# Mutations in a minibinder against an OmpA-like domain-containing protein

The target is an OmpA-like domain-containing protein from Hyphomicrobiales.

Target sequence: MTSLHMTLLSTIKARPVARSPLSALGAMLGAAIWLTLGASGLAAAEAPLSPPKPALVRVLFEPETAVMGQTSREDLSAFAEDFRRRSGRLELRAYAGPPHDTSSNARRLALKRALSVRRVLVSNGVTAERIYVRALGGTSDSGPTDRVDVRLFGG

Starting binder sequence: MDLKSMTREELEAAELKYADQWLAVQDKFYKEAPDGIPTTPKSKAEMKELRRAEDIVTDIMKALEALA

Predicted starting complex, target first:
Amino acid sequence: MTSLHMTLLSTIKARPVARSPLSALGAMLGAAIWLTLGASGLAAAEAPLSPPKPALVRVLFEPETAVMGQTSREDLSAFAEDFRRRSGRLELRAYAGPPHDTSSNARRLALKRALSVRRVLVSNGVTAERIYVRALGGTSDSGPTDRVDVRLFGG
Amino acid sequence: MDLKSMTREELEAAELKYADQWLAVQDKFYKEAPDGIPTTPKSKAEMKELRRAEDIVTDIMKALEALA
């Protein structure tokens, strides 16, 4: 089953900007100042974050909670019912907190999110021995900061 | 530990304590491969330790949900 997220992104692209751009002089002046500063540093802070690696299921959470929404729980249950009939192992990569947050608080919330996902998988017939949990804390990619990625365990 | 006899505050404190114990076990196993699976398979004993910690935290989470 393909993710509904891809369909929604296509819809968002349908809105062009109707307003003319800001005055060209204002934009050029701002760009010139930017280029001067950028040329001197090649600052690493301007490098974009890497996109997230593909996941079989991406479970999103509201901030500060490990409670799954109904849609996520349903999607995860459907995945588990299918996966229990297949071979392989799963890795749950869980994230919480702002990007790059390594605090114990962020990692504890990430753990609880992963265990919430694990409970749904197990209750739908994926044995616990097939599931590996990673509680990572803040993201290091450009993906959503409050999530659990269900990935195929390498192998 | 009798989770049914514990107050919400006691369960929350236990959840934090055992989550930290789980994180310490994870750190021990993932030092060699922080962004991935360790380069060597975990021993049966190490995996059992990790699974036990996961089960303890899960049971506390269930107990807290039952109080909600």

All structures and binding changes described here are computational predictions, not experimental observations.

## E15K

The first candidate reverses the charge of Glu15, which lies in the binder's first helix and forms a salt bridge with target Lys112. Predicted affinity falls sharply from the starting design. Lys15 holds no lasting target contact and the binder shifts, probably because attraction to Lys112 has become repulsion.

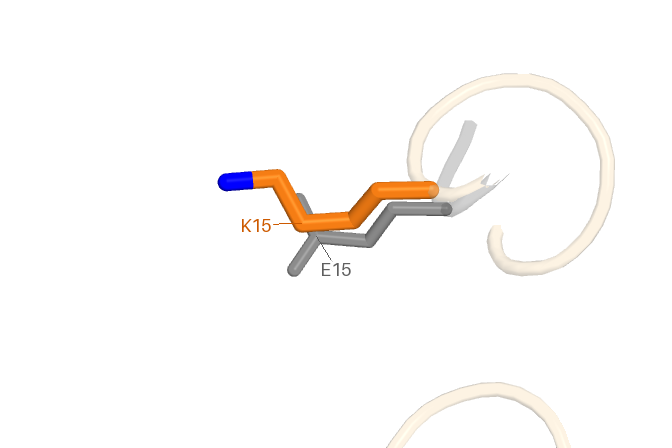
E15K, with the old binder overlaid on the new pose, the old side chain gray and the new orange; target residues, blue in close-ups, are too distant to appear. Throughout, dashed lines are the polar contacts of just the one model drawn; only those that persist from model to model count as bonds in the text.

## D27L+E65L

Leucines replace binder Asp27 and Glu65, one on each helix, which pair with target Arg107 and Arg119, respectively. The change is computed to be strongly unfavorable. Leu27 rests against Arg107, and Leu65 against Arg119 and Val122, but the binder moves and also loses its Glu15 salt bridge. Nonpolar contact seems a poor substitute for charge pairing here.

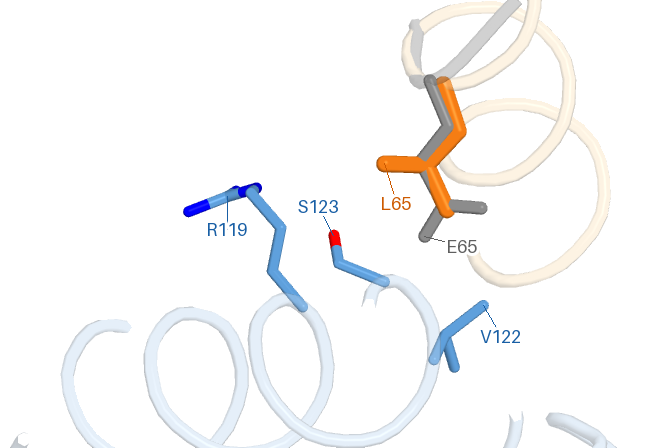
E65L beside target Arg119, Val122 and Ser123, with the old binder overlaid on the new pose.

## L16Y+I37V

Binder Leu16 lies against target Arg108, while Ile37, in the binder's loop, grazes target Glu91, Arg134 and Phe153. Mutating both leaves predicted affinity about the same. Tyr16 adds a hydrogen bond to Arg108, and Val37 has no stable contact. The new bond may merely replace one with water.

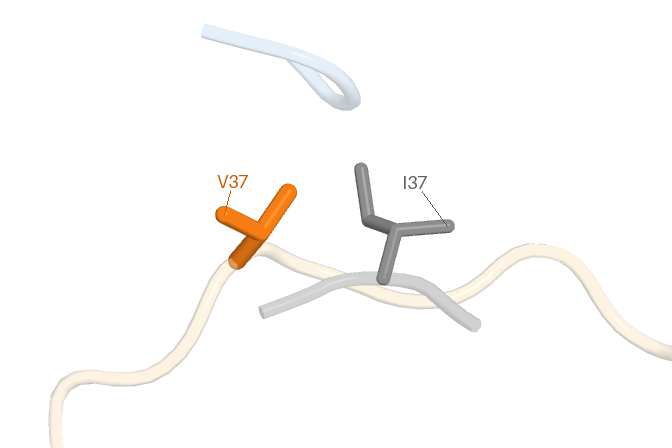
I37V, with the old binder overlaid on the new pose and no target residue near enough to draw.

## A33Y

Tyrosine replaces binder Ala33, a loop residue that brushes target Arg134. Computed binding is essentially unchanged. The ring finds no lasting partner, which likely explains why its extra surface adds nothing.

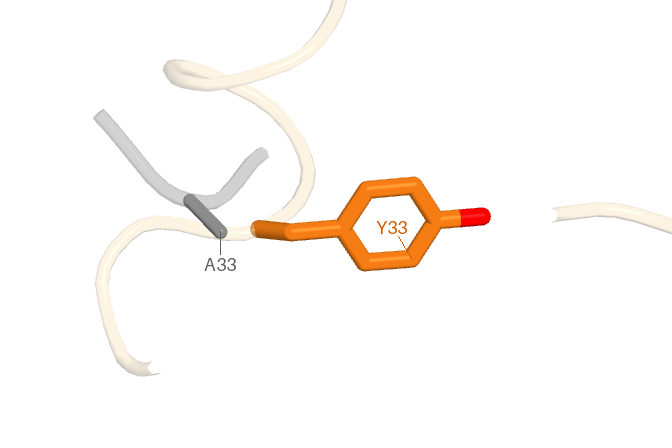
A33Y, with no target residue within drawing range.

## E54R+V57A

In the binder's second helix, Glu54 pairs with target Arg118 and touches Leu115 and Val133, while binder Val57 also meets Leu115. With both mutated, predicted affinity is lower. Arg54 puts positive charge beside Arg118, and Ala57 scarcely reaches Leu115. Repulsion and lost packing could each contribute.

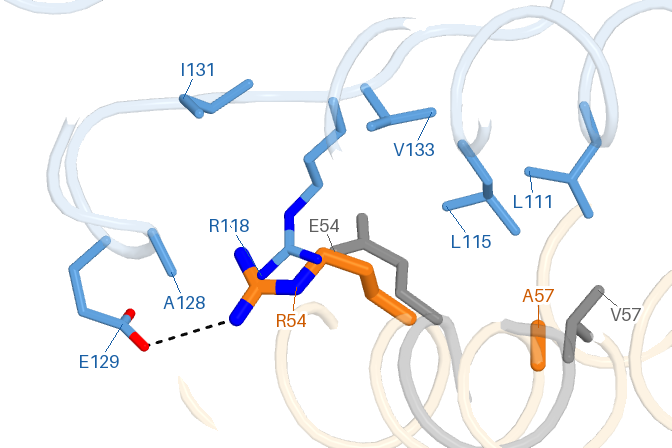
E54R+V57A with target Leu111, Leu115, Arg118, Ala128, Glu129, Ile131 and Val133.

## W22Y

Trp22, in the binder's first helix, covers target Leu111, Val133 and Ala135. Tyrosine here raises predicted affinity, and this candidate replaces the starting sequence as the best design so far. Tyr22 keeps the Leu111 and Val133 contacts and hydrogen-bonds to the Val133 backbone. The gain plausibly comes from satisfying a polar group on the target's strand while retaining aromatic packing.

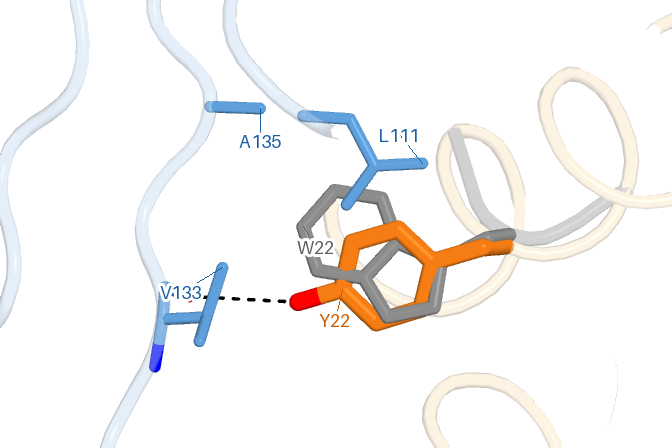
W22Y with target Leu111, Val133 and Ala135.

## Q26M+A33M

In the Tyr22 design, binder Gln26 touches target Arg134 and hydrogen-bonds to the Ala135 backbone, while the backbone of binder Ala33 bonds to Arg134. Methionines at both positions make little difference to computed binding. Met26 lies along target residues 133 to 135, and Met33 reaches target Phe153. Added packing may offset the lost Gln26 hydrogen bond.

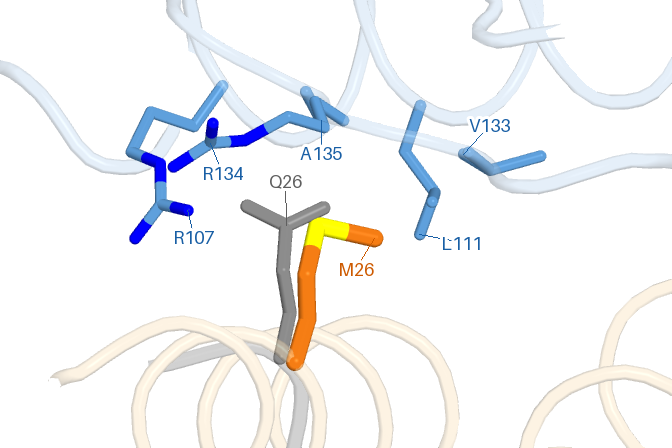
Q26M with target Arg107, Leu111, Val133, Arg134 and Ala135.

## A19L

This mutation enlarges binder Ala19, which sits against target Arg108. Predicted affinity holds level. Leu19 extends to target Leu111 and Lys112, but binder Tyr22 loses its hydrogen bond, so the changes may cancel.

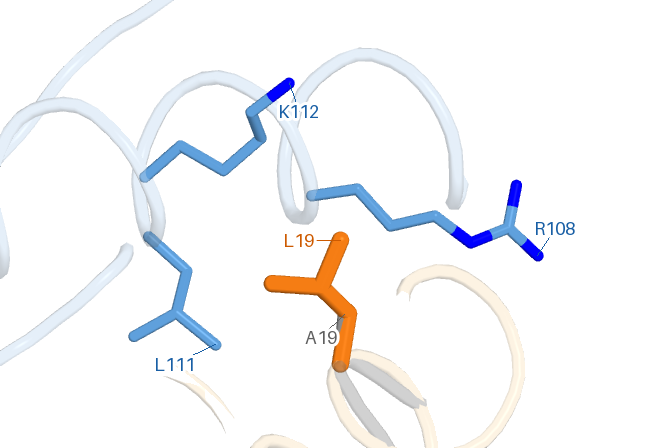
A19L with target Arg108, Leu111 and Lys112.

## E15H+E54P

This candidate replaces binder Glu15 and Glu54, the salt-bridge partners of target Lys112 and Arg118. Computed binding goes down. His15 makes no persistent contact, and Pro54 only skims target Leu115 and Arg118. Losing both charge pairs is the likely cause, and proline may also strain the helix.

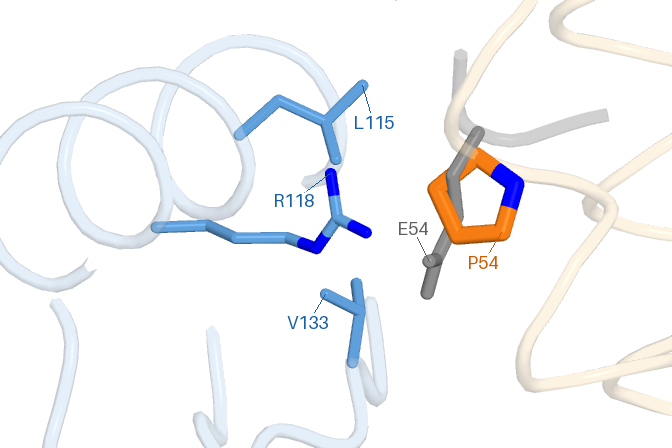
E54P with target Leu115, Arg118 and Val133.

## R8K+A19L

Binder Ala19, next to target Arg108, again becomes leucine, now alongside a mutation of binder Arg8, which lies outside the interface. The pair is computed to be neutral. Lys8 stays clear of the target, while Leu19 again touches Arg108, Leu111 and Lys112 and the binder's Tyr22 hydrogen bond disappears, suggesting the same trade.

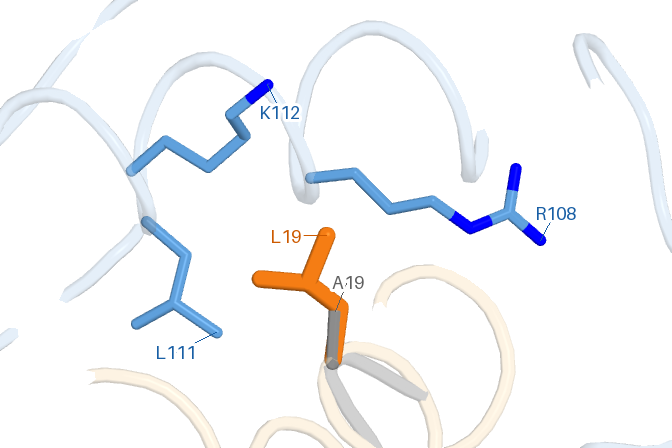
A19L beside target Arg108, Leu111 and Lys112, with the old binder overlaid on the new pose.

## D27E+I37Q

In the best design so far, binder Asp27 pairs with target Arg107, and binder Ile37 rests on target Phe153 and Gly154. Mutating them together is expected to hurt binding. Neither new residue keeps a stable contact, and the loop's backbone bonds to target Arg134 vanish. Glutamate preserves the charge, so the lost salt bridge suggests that length matters, although the loop mutation could equally explain the decline.

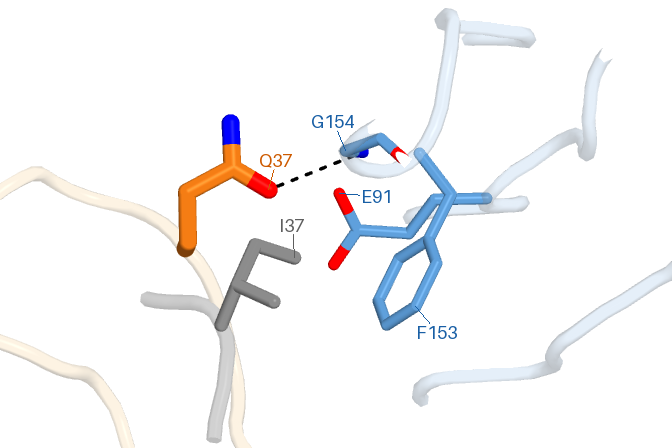
I37Q with target Glu91, Phe153 and Gly154.

## I37N+V57E

Polar residues replace binder Ile37, which contacts target Phe153 and Gly154, and binder Val57, which contacts target Leu111 and Leu115. Predicted affinity falls. Asn37 hydrogen-bonds to the Gly154 backbone, and Glu57 remains against both leucines as the binder shifts. A charge on that nonpolar patch is probably costly, and the loop again loses backbone bonds to target Arg134.

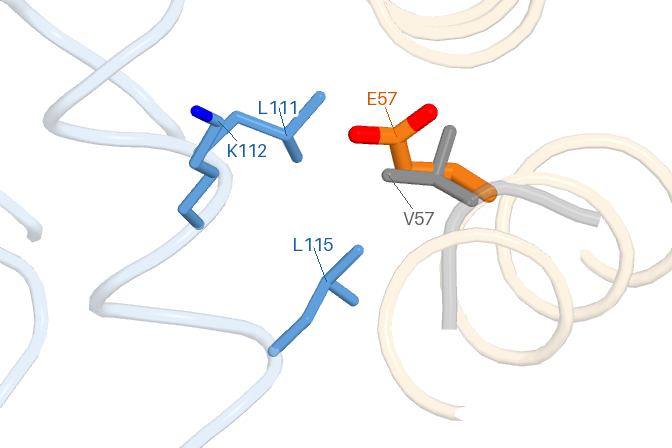
V57E with target Leu111, Lys112 and Leu115.

## I37Y+E54K

Binder Ile37, beside target Phe153 and Gly154, becomes aromatic, while binder Glu54, the partner of target Arg118, becomes basic. The combination is computed to be unfavorable. Tyr37 retains its packing and adds hydrogen bonds to target Glu91 and the Leu152 backbone. Lys54, however, sits against Arg118, and that repulsion probably outweighs any gain in the loop.

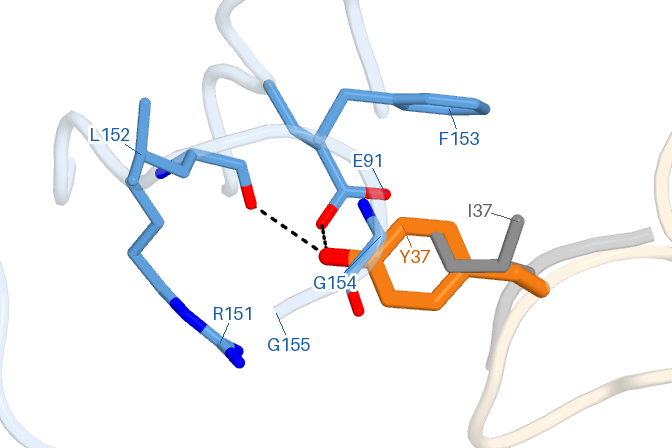
I37Y with target Glu91, Arg151, Leu152, Phe153, Gly154 and Gly155.

## Y22W+A53L

Binder Tyr22, which touches target Leu111 and bonds to the Val133 backbone, reverts to tryptophan, and binder Ala53, a second-helix residue without lasting target contact, becomes leucine. Predicted affinity rises, making this the best design so far.

Trp22 spreads across target Leu111, Val133, Arg134 and Ala135, whereas Leu53 has no stable target partner. Because the reversion restores the starting residue, the advantage over the starting design belongs to A53L. Direct contacts do not explain it; leucine may help the binder's helices settle into a suitable arrangement.

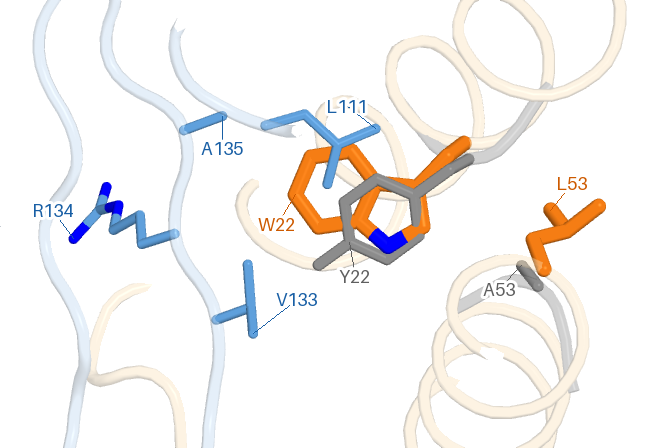
Y22W+A53L with target Leu111, Val133, Arg134 and Ala135.

## E54Y+K62E

Built on the Leu53 design, this candidate changes binder Glu54, paired with target Arg118, and binder Lys62, close to the like-charged target Arg119. Computed binding goes down steeply. Tyr54 hydrogen-bonds to the target's Val133 backbone and Glu62 gains a salt bridge with Arg119. These apparently cannot make up for losing the Glu54 charge pair or accommodating a bulky ring, though neither mutation is tested alone.

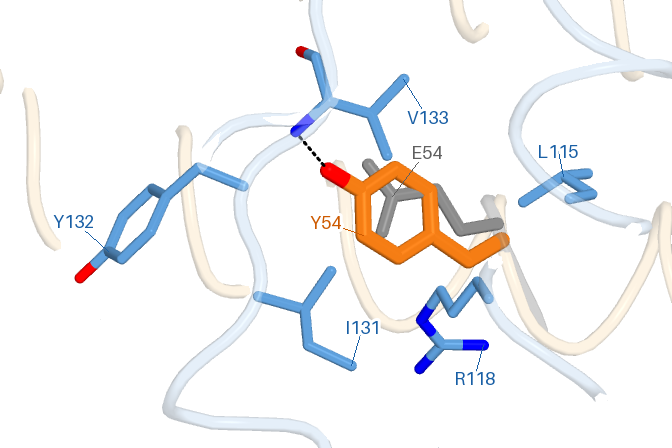
E54Y with target Leu115, Arg118, Ile131, Tyr132 and Val133.

## Y30N+D55N

Asparagines replace binder Tyr30, which leans on target Arg134, and binder Asp55, another salt-bridge partner of target Arg118. Predicted affinity barely moves. Asn30 loses contact, while Asn55 holds Arg118 through a hydrogen bond. The charge at position 55 may be dispensable because binder Glu54 still supplies one.

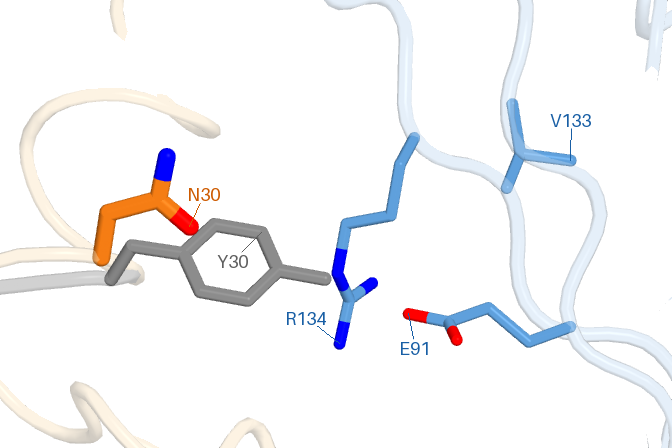
Y30N with target Glu91, Val133 and Arg134.

## Y30L+M61G

Binder Tyr30 contacts target Arg134, and binder Met61 contacts target Lys112 and Leu115. Shrinking both is expected neither to help nor to hurt binding. Leu30 only grazes Arg134 and Gly61 has no lasting contact, while binder Gly36 regains a backbone bond to Arg134. The original side chains appear to contribute little, or the regained bond compensates.

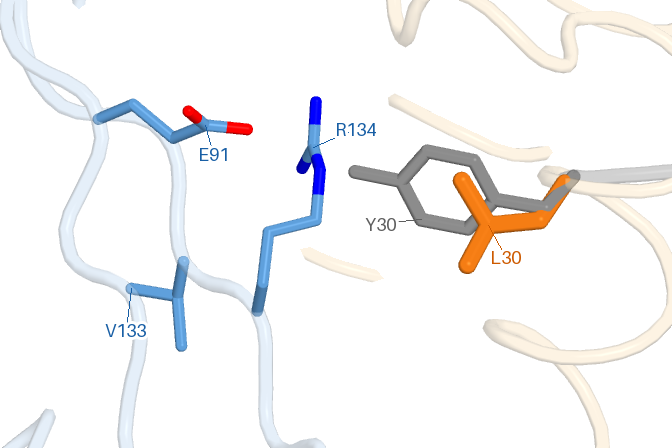
Y30L with target Glu91, Val133 and Arg134.

## A24E+M47E

Glutamates replace binder Ala24, which has no regular target contact, and Met47, which reaches from the binder's second helix onto target Tyr132. Predicted affinity is lower. Glu24 remains out of contact, and Glu47 hardly meets the ring. Lost nonpolar packing is the simplest explanation, although an indirect effect of Glu24 is possible.

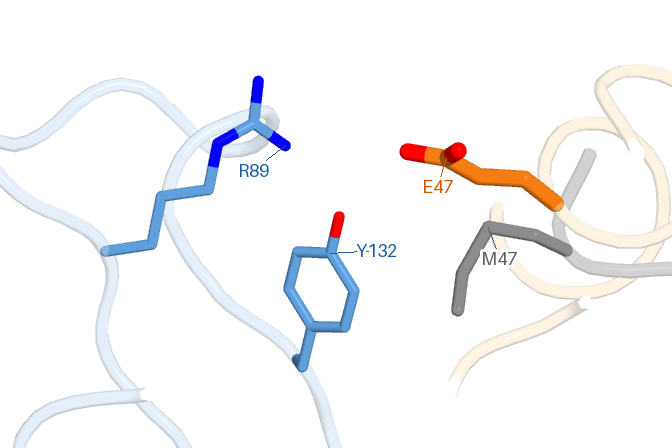
M47E with target Arg89 and Tyr132.

## Q26S

Serine replaces binder Gln26, which hydrogen-bonds to the backbone of target Ala135. Computed binding stays much the same. The shorter Ser26 keeps no stable contact, suggesting that this bond adds little.

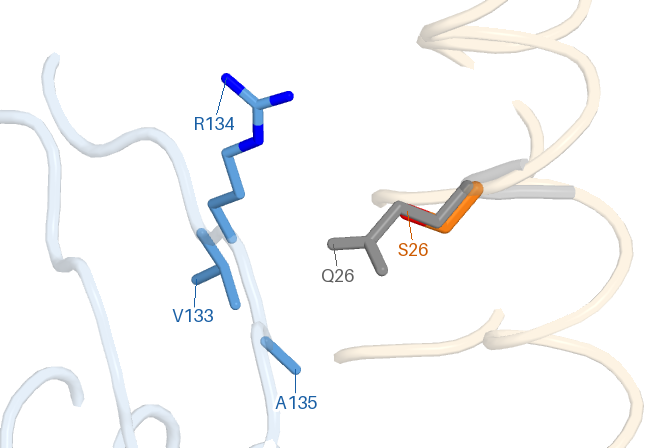
Q26S with target Val133, Arg134 and Ala135.

## The final design

The best design overall is the Y22W+A53L candidate. It differs from the starting binder only by A53L, yet its predicted affinity is much higher, and its interface is modelled with confidence.

Final binder sequence: MDLKSMTREELEAAELKYADQWLAVQDKFYKEAPDGIPTTPKSKAEMKELRRLEDIVTDIMKALEALA

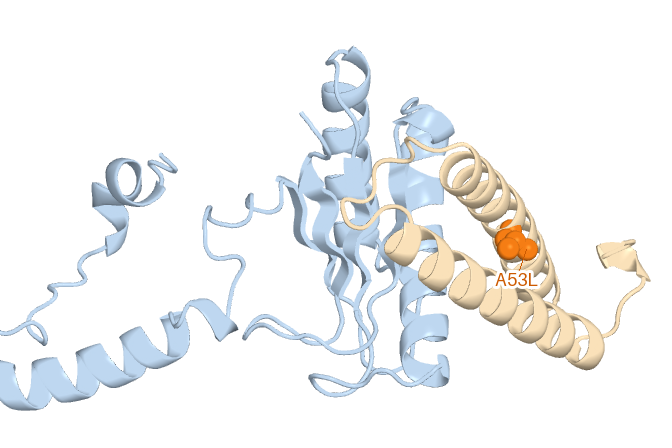
The whole final complex, with the target pale blue, the binder pale orange and the side chain changed by A53L as orange spheres.

## What this target wants from a binder

The predictions favor acidic side chains facing the target's basic helix. Binder Glu15 pairs with Lys112, Asp20 with Arg108, Asp27 with Arg107, Glu54 with Arg118 and Glu65 with Arg119. The evidence is clearest for Glu15, which is mutated alone. Every candidate replacing Glu54, Asp27 or Glu65 also loses predicted affinity, though each carries a second mutation, and Asp20 is untested.

Alongside these charges, the predictions favor an aromatic residue at binder position 22, over target Leu111 and Val133, and nonpolar residues at binder positions 47 and 57, against target Tyr132 and Leu115. Leucine is preferred to alanine at binder position 53 despite making no lasting target contact. Tyr22 is favored over tryptophan with Ala53 but is untested with Leu53. Binder positions 16, 19, 26, 30, 33, 55 and 61 tolerate the mutations tried without a computed gain.

The predictions argue against positive charge at binder positions 15 and 54 and, less certainly, against acids at 47 and 57 or amide side chains at 37. They favor keeping the main salt bridges over trading them for extra contacts.